# Nanobody mutations against anti-sigma F factor

The target is anti-sigma F factor from Sporosarcina, a protein that restrains the sporulation sigma factor F.

Target sequence, possibly a single domain: MKNELTLSFLAIEENEALARMAMTCFITPLDPTLEEISEFKTIVSEAVTNAIIHGYECDGKSLVTIHATIEDRLIKMTVKDEGMGIFDVEQAMEPMFTTKPQMERSGMGFTIMESFADCIRVDSTLGAGTIVTFEKNFSPVTEVSRMR

Starting nanobody (VHH): QVQLQESGGGLVQPGGSLRLSCAASGFTFGDYAMSWVRQAPGEGREWVSYISGGGRRTYYADSVKGRFTIARDNVKNTLYLLMDSLKSDDTAVYYCARDKYYVIGRPELDGIDVWGQGTQVTVSS

Co-folded model of the target and the binder:
């Protein structure tokens, strides 16, 4: 299966739900398990929230852009903002106990996204914005999702 | 201006060891992930190893796991590849490479934005 989507929307909090619903619809033809749907929704929610809140501070005028491709059972999804950027990407990806745990849980969500995605790539420049790319393989229709 | 210069290549017998070095200049070395990439005669470029900017994440191609070790010294702005138990299949030009991505999972060549000149490693009896 091959498919491709580009979606742009204003940096307002309501558009997290729009993006999550649109991207959930985009993966529906893969017939994902309930667990895979929940994991993917979480990735989309956290990534888009980071762009809206931490990238743009909900300015209501800048655009968040999602680009996604499906090839076979692999989705690659890029979430782009041109906002503030991340000062120290490697530190931002650390487990919560190395920073204020409450801020990481309420802020960036990289720990939870890491547990649900197969690959994450971050390109961020302070003052120029952030591009986060996620890869997720969906199991063959007869397999239980992502159990080790 | 941004430059990567490899050294330490040479001729070695099977089972031998080599240490490659890469001197980096013209950028803040510790801010960037780095990779080693090799190209055997007549073949495409093959990713070998990756290390994150702070050194917390390292990845290896299956073909070199347990034999090669990537390391970096952010004070000296130097990347290393320690190669042990060398085989004839390791014969290649080895490139130092700067990766623009912080990667969780498997690095890919499309993140590389700066290449070194390469250093030849030949494993021959």
């Amino acid at each position: 299966m091959k498919n491709e989507l580009t979606l742009s929307f204003l940096a307002i909090e309501e558009n997290e739900a729009l993006a999550r619903m649109a991207m959930t619809c985009f993966i529906t033809p893969l017939d994902p398990t309930l667990e895979e749907i929940s994991e993917f929704k979480t990735i989309v929610s956290e990534a888009v929230t980071n762009a809206i809140i931490h990238g743009y501070e909900c300015d209501g005028k800048s655009l968040v852009t999602i680009h996604a491709t499906i090839e076979d059972r692999l989705i690659k999804m890029t979430v782009k903002d041109e906002g503030m950027g991340i000062f120290d990407v490697e530190q931002a990806m650390e487990p919560m106990f190395t920073t204020k745990p409450q801020m990481e849980r309420s802020g960036m969500g990289f720990t939870i996204m890491e547990s649900f995605a197969d690959c994450i790539r971050v390109d961020s420049t302070l003052g120029a914005g952030t591009i986060v790319t996620f890869e997720k393989n969906f199991s063959p229709v007869t397999e239980v999702s992502r159990m080790r | 201006q941004v430059q990567l210069q490899e050294s330490g290549g040479g001729l070695v017998q099977p089972g031998g060891s080599l240490r490659l070095s890469c001197a980096a200049s013209g950028f803040t070395f510790g801010d960037y992930a780095m990779s080693w990439v090799r190209q055997a005669p007549g073949e495409g470029r093959e990713w070998v190893s990756y290390i994150s900017g702070g050194g917390r994440r390292t990845y290896y191609a299956d073909s070199v796991k347990g034999r090669f070790t990537i390391a970096r010294d952010n004070v000296k702005n130097t990347l290393y590849l320690l190669m042990d138990s060398l085989k004839s299949d390791d014969t290649a030009v080895y490139y130092c490479a700067r990766d623009k991505y912080y990667v969780i999972g498997r690095p890919e060549l499309d993140g590389i934005d700066v290449w070194g000149q390469g250093t030849q490693v030949t494993v021959s009896s």

The site combines helical residues (including V89, E90, M93 and E114), a strand running from D118 to D123, and nearby D88, E94 and E135. It is largely acidic, with some hydrophobic surface and the basic R121. Numbering is sequential along each chain and follows no antibody scheme.

Nothing here has been tested at the bench: the structures and all effects on binding are computed. Each variant is compared with the working design, meaning the best sequence up to that point.

## Variant 1: Y101I

Y101I is expected to hurt binding. Y101, in the nanobody's CDR3, rests against target R121 and D123, and isoleucine keeps both contacts. Salt bridges also appear from binder K100 to target D123 and from binder E108 to target K76, so the contacts do not explain the loss. The starting sequence remains the working design.

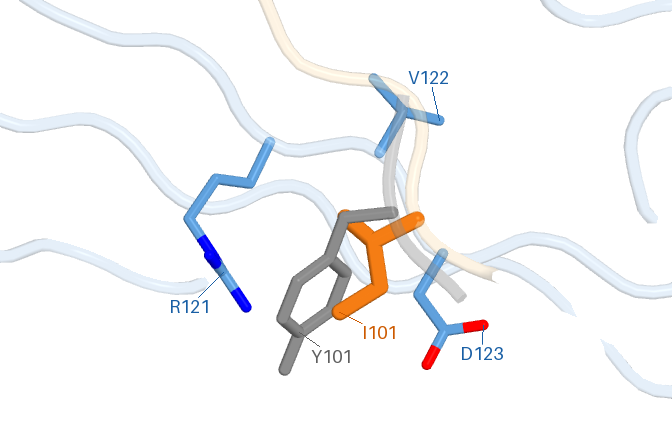
Y101I beside target R121, V122 and D123, with the old side chain gray, the new one orange and target residues blue. Throughout, dashed lines are the polar contacts of just the one model drawn; the text counts only contacts that most of the models share.

## Variant 2: I104F

This mutation is expected to hurt badly. In CDR3, I104 nestles among target M93, E114 and I120, while its backbone hydrogen-bonds to that of I120. With phenylalanine, no reliable binding pose emerges. A plausible reading is that the ring is too bulky to fit while the backbones stay paired. I104 is retained.

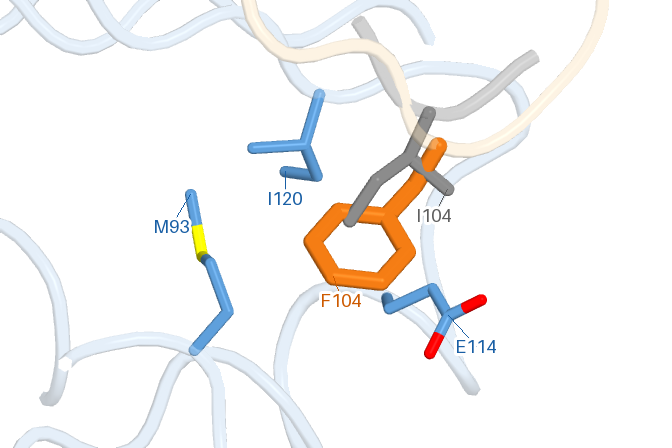
I104F with target M93, E114 and I120.

## Variant 3: Y102F

Y102F is also expected to hurt a great deal, and is dropped. CDR3 residue Y102 lies against target V89, E90 and M93 and forms a backbone-to-backbone hydrogen bond with V122, linking the helical and strand parts of the site. Phenylalanine lacks only the hydroxyl, yet the nanobody can no longer be placed with confidence. The hydroxyl has no identified hydrogen-bond partner, so the reason is unclear.

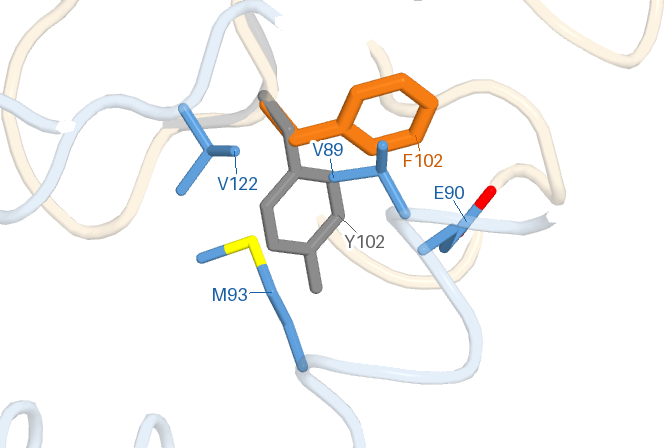
Y102F with target V89, E90, M93 and V122.

## Variant 4: S52A

Alanine here is expected to hurt severely. S52, in CDR2, hydrogen-bonds to target E90, and the variant has no convincing pose. Alanine is similarly small but offers no hydroxyl to a carboxylate, which suggests that this bond helps anchor the loop. Serine stays.

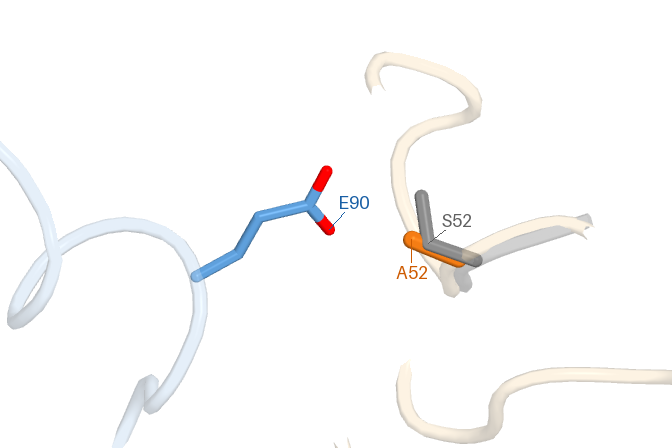
S52A next to target E90.

## Variant 5: Y101L+E108D

Together, these CDR3 mutations are expected to help, and both enter the working design. Leucine preserves the tyrosine's contacts with target R121 and D123. The shorter D108 gives up packing against R121 but keeps the salt bridge, and it sheds the glutamate's close approach to the like-charged target E135. Elsewhere, binder K100 gains packing and a salt bridge with D123, and binder V103 settles against R121.

Relief of charge repulsion is a reasonable explanation, although this variant alone cannot divide the credit between the mutations.

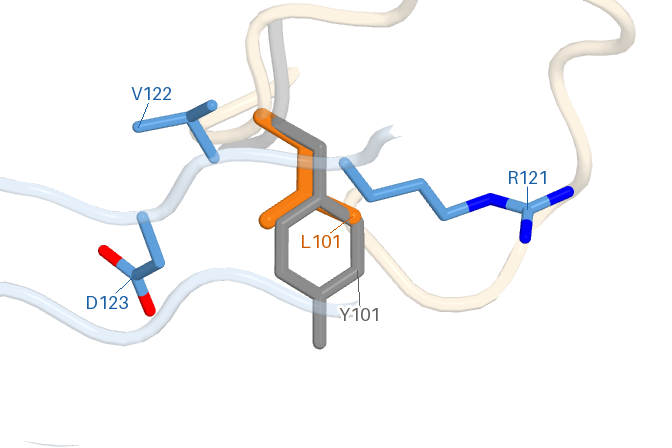
Y101L with target R121, V122 and D123.

## Variant 6: D108E

Restoring glutamate is expected to hurt sharply. Where D108 holds a salt bridge to target R121, the longer acid leaves the complex without a dependable pose, perhaps because it pushes negative charge back toward target E135. Since L101 is unchanged, this shows that aspartate matters in the leucine background, though not whether leucine adds anything itself. D108 is kept.

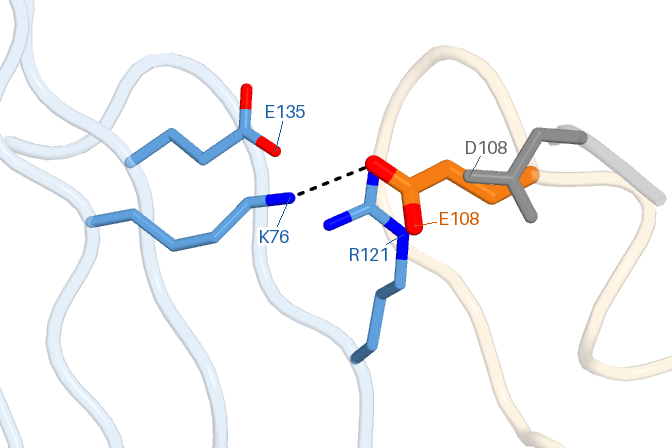
D108E with target K76, R121 and E135.

## Variant 7: R106E

This charge reversal is expected to hurt greatly, so R106 remains. In the working design, this CDR3 residue makes a backbone hydrogen bond to target R121. Glutamate could in principle do the same, yet the variant finds no trustworthy pose. That contact does not account for the result, but adding an acid near an already acidic surface might.

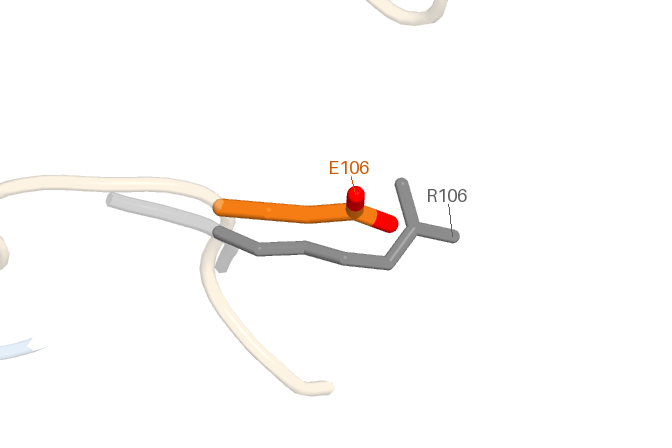
R106E, with no target residue close enough to be drawn.

## Variant 8: R56Y

R56Y is expected to make little difference and is not adopted. In CDR2, R56 touches target E90 and E94, with a backbone hydrogen bond to the former and a salt bridge to the latter. Tyrosine keeps only the packing against E90, while binder R106 picks up a salt bridge to target E135. Either the changes offset each other or the arginine's polar contacts contribute little.

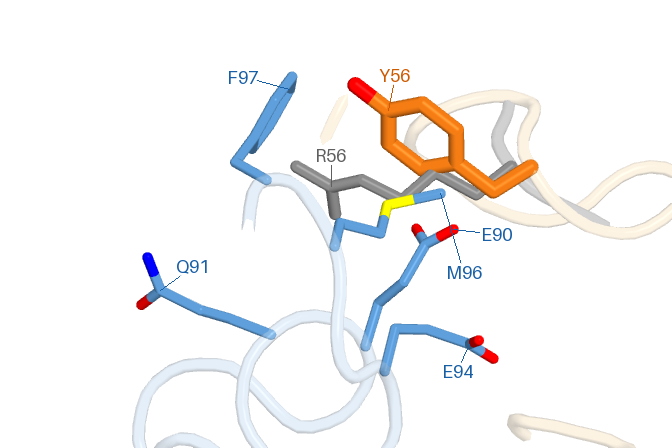
R56Y with target E90, Q91, E94, M96 and F97.

## Variant 9: G54R

Binding is expected to stay about the same with G54R. Arginine retains this CDR2 position's backbone hydrogen bond to target E90, leans against that residue and forms a salt bridge with target D88. The bridge from binder R106 to target E135 appears too. The cost of ordering a long, flexible side chain may cancel these gains, and the working design is unchanged.

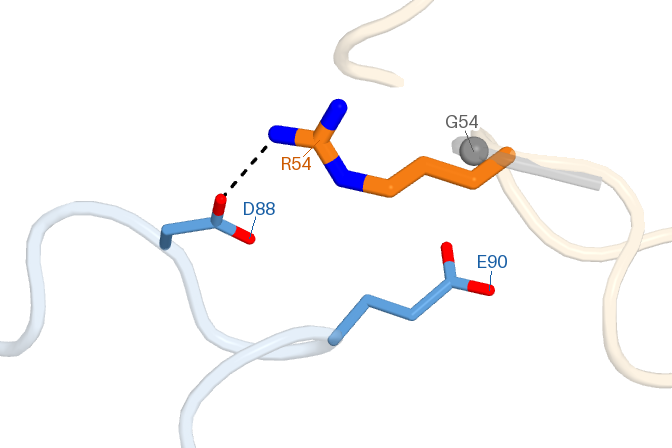
G54R with target D88 and E90.

## Variant 10: G53H

G53H is expected to help and is carried forward. In the working design, G53 of CDR2 only grazes target E90. With histidine, the position makes a backbone hydrogen bond to E90, as it does in the starting complex, so the side chain may act by steadying the loop. Binder R106 again pairs with target E135, but that also happens in the neutral variants 8 and 9 and is unlikely to be the whole explanation.

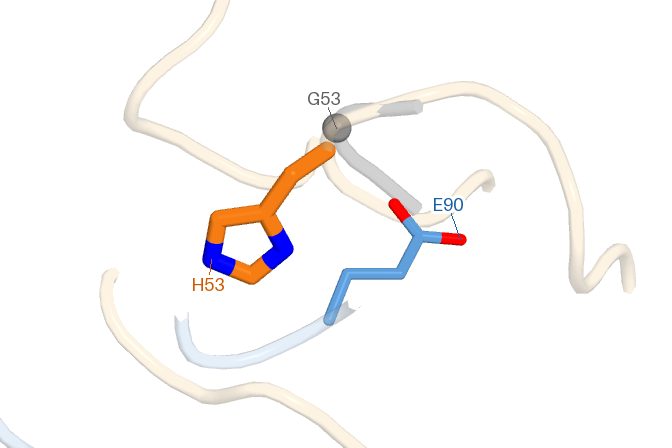
G53H next to target E90.

## Variant 11: S52Y

Tyrosine at this position is expected to hurt heavily and is rejected. The serine's hydrogen bond to target E90 gives way to an uncertain pose. Tyrosine has a hydroxyl too, but carries it much farther from the backbone. Taken with S52A, this suggests that the position needs both small size and a hydrogen-bond donor.

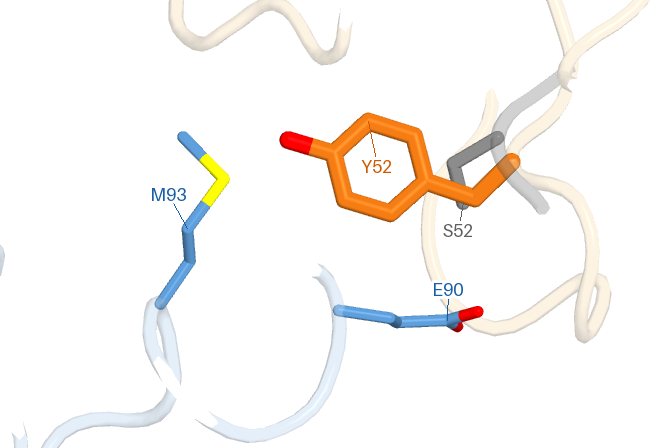
S52Y with target E90 and M93.

## Variant 12: Y102F

On the updated working design, Y102F is again expected to hurt badly. Tyrosine still contacts target V89, E90 and M93 and pairs with the V122 backbone, whereas phenylalanine yields no credible arrangement. The gains elsewhere evidently do not make the hydroxyl dispensable, and Y102 stays.

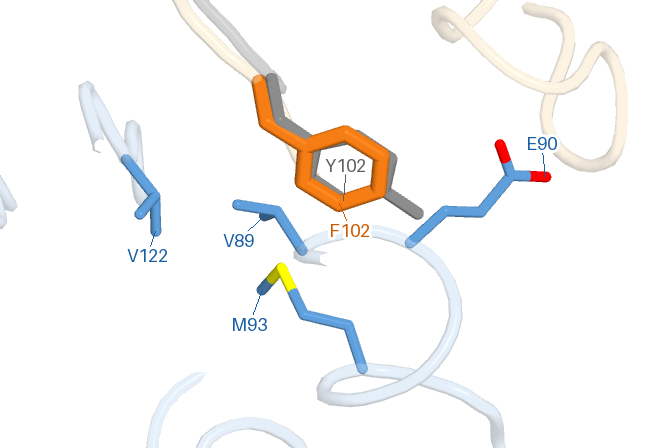
Y102F alongside target V89, E90, M93 and V122.

## Variant 13: G54H

G54H is expected to help, and it joins the working design. Histidine keeps the glycine's backbone hydrogen bond to target E90, adds a hydrogen bond to target D88 and packs against both. Arginine reaches the same residues without benefit, so the advantage may come from a compact ring fitting closely against D88 more than from positive charge.

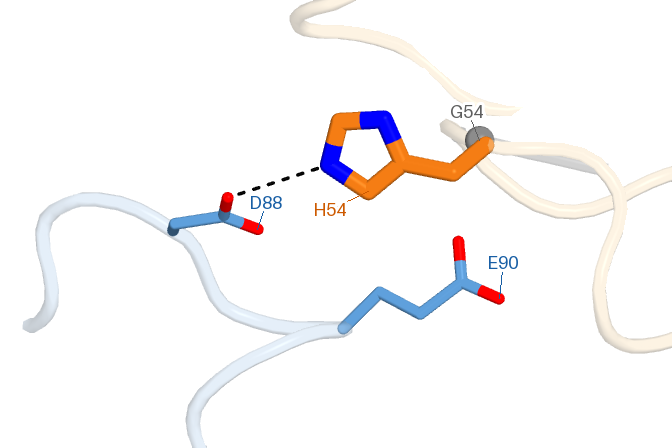
G54H with target D88 and E90.

## Variant 14: R57M

This swap is expected to hurt. R57, in CDR2, forms a salt bridge with target E114, while methionine loses it and merely brushes target E90. Methionine is also long and flexible, so the missing charge is the likely cause. Arginine is retained.

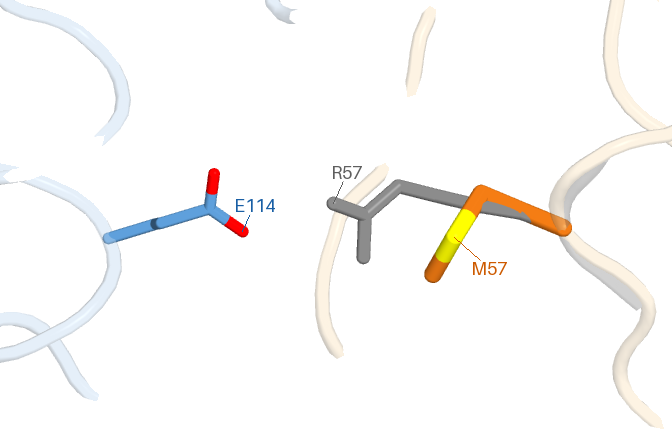
R57M next to target E114.

## Variant 15: S52Y+D108Y

The pair is expected to hurt severely, and neither mutation is kept. It replaces both the serine that hydrogen-bonds to target E90 and the aspartate that pairs with target R121, and no clear pose results. S52Y is already very damaging alone, so the effect of D108Y cannot be separated.

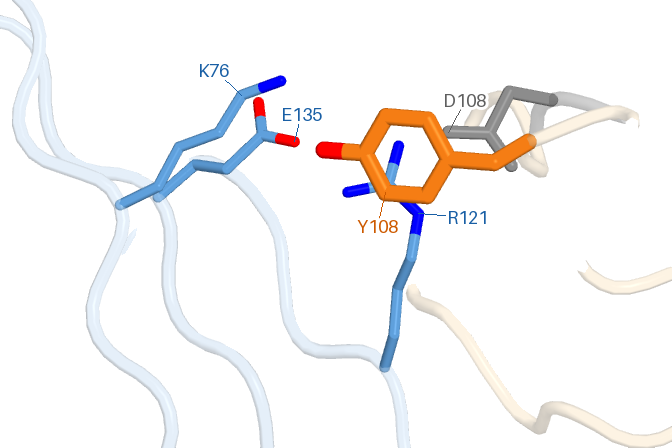
D108Y laid onto the earlier design's pose, with target K76, R121 and E135.

## The final design: G53H+G54H+Y101L+E108D

The best design is variant 13: QVQLQESGGGLVQPGGSLRLSCAASGFTFGDYAMSWVRQAPGEGREWVSYISHHGRRTYYADSVKGRFTIARDNVKNTLYLLMDSLKSDDTAVYYCARDKLYVIGRPDLDGIDVWGQGTQVTVSS

Together, its mutations are expected to help greatly relative to the start, although the modelled interface is only moderately confident.

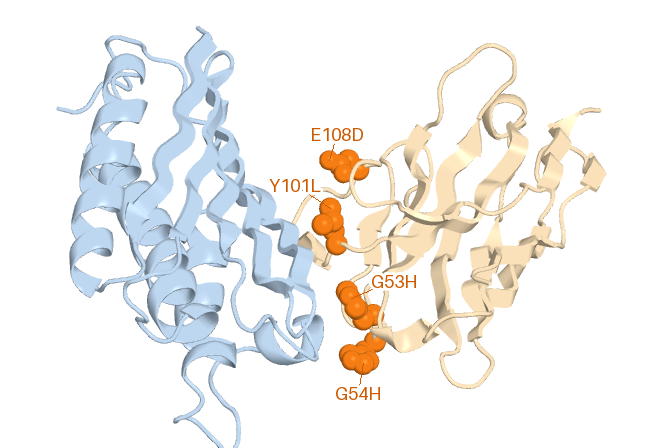
The whole final complex, with the target pale blue, the binder pale orange and the side chains that differ from the start as orange spheres.

## What this target wants

Around target D88 and E90, the predictions favor a CDR2 rich in hydrogen-bond donors: a small serine at binder position 52 and histidines at 53 and 54. They also favor a positive side chain at 57, facing target E114. Position 56 looks more forgiving, at least toward tyrosine.

Along the target strand, they favor a CDR3 that pairs backbone to backbone with I120 and V122, using isoleucine at binder position 104 and tyrosine at 102, both of which also reach the helical surface. Target R121 is best met by the short acid D108, here combined with L101, while binder K100 and R106 supply positive charge to target D123 and E135.

The predictions argue against removing the hydroxyl at binder position 52 or 102, putting an aromatic ring at 52 or 104, using isoleucine at 101, neutralizing 57, making 106 acidic or lengthening the acid at 108. Extra salt bridges alone do not reliably improve predicted binding, so a side chain's size and reach deserve as much attention as its charge.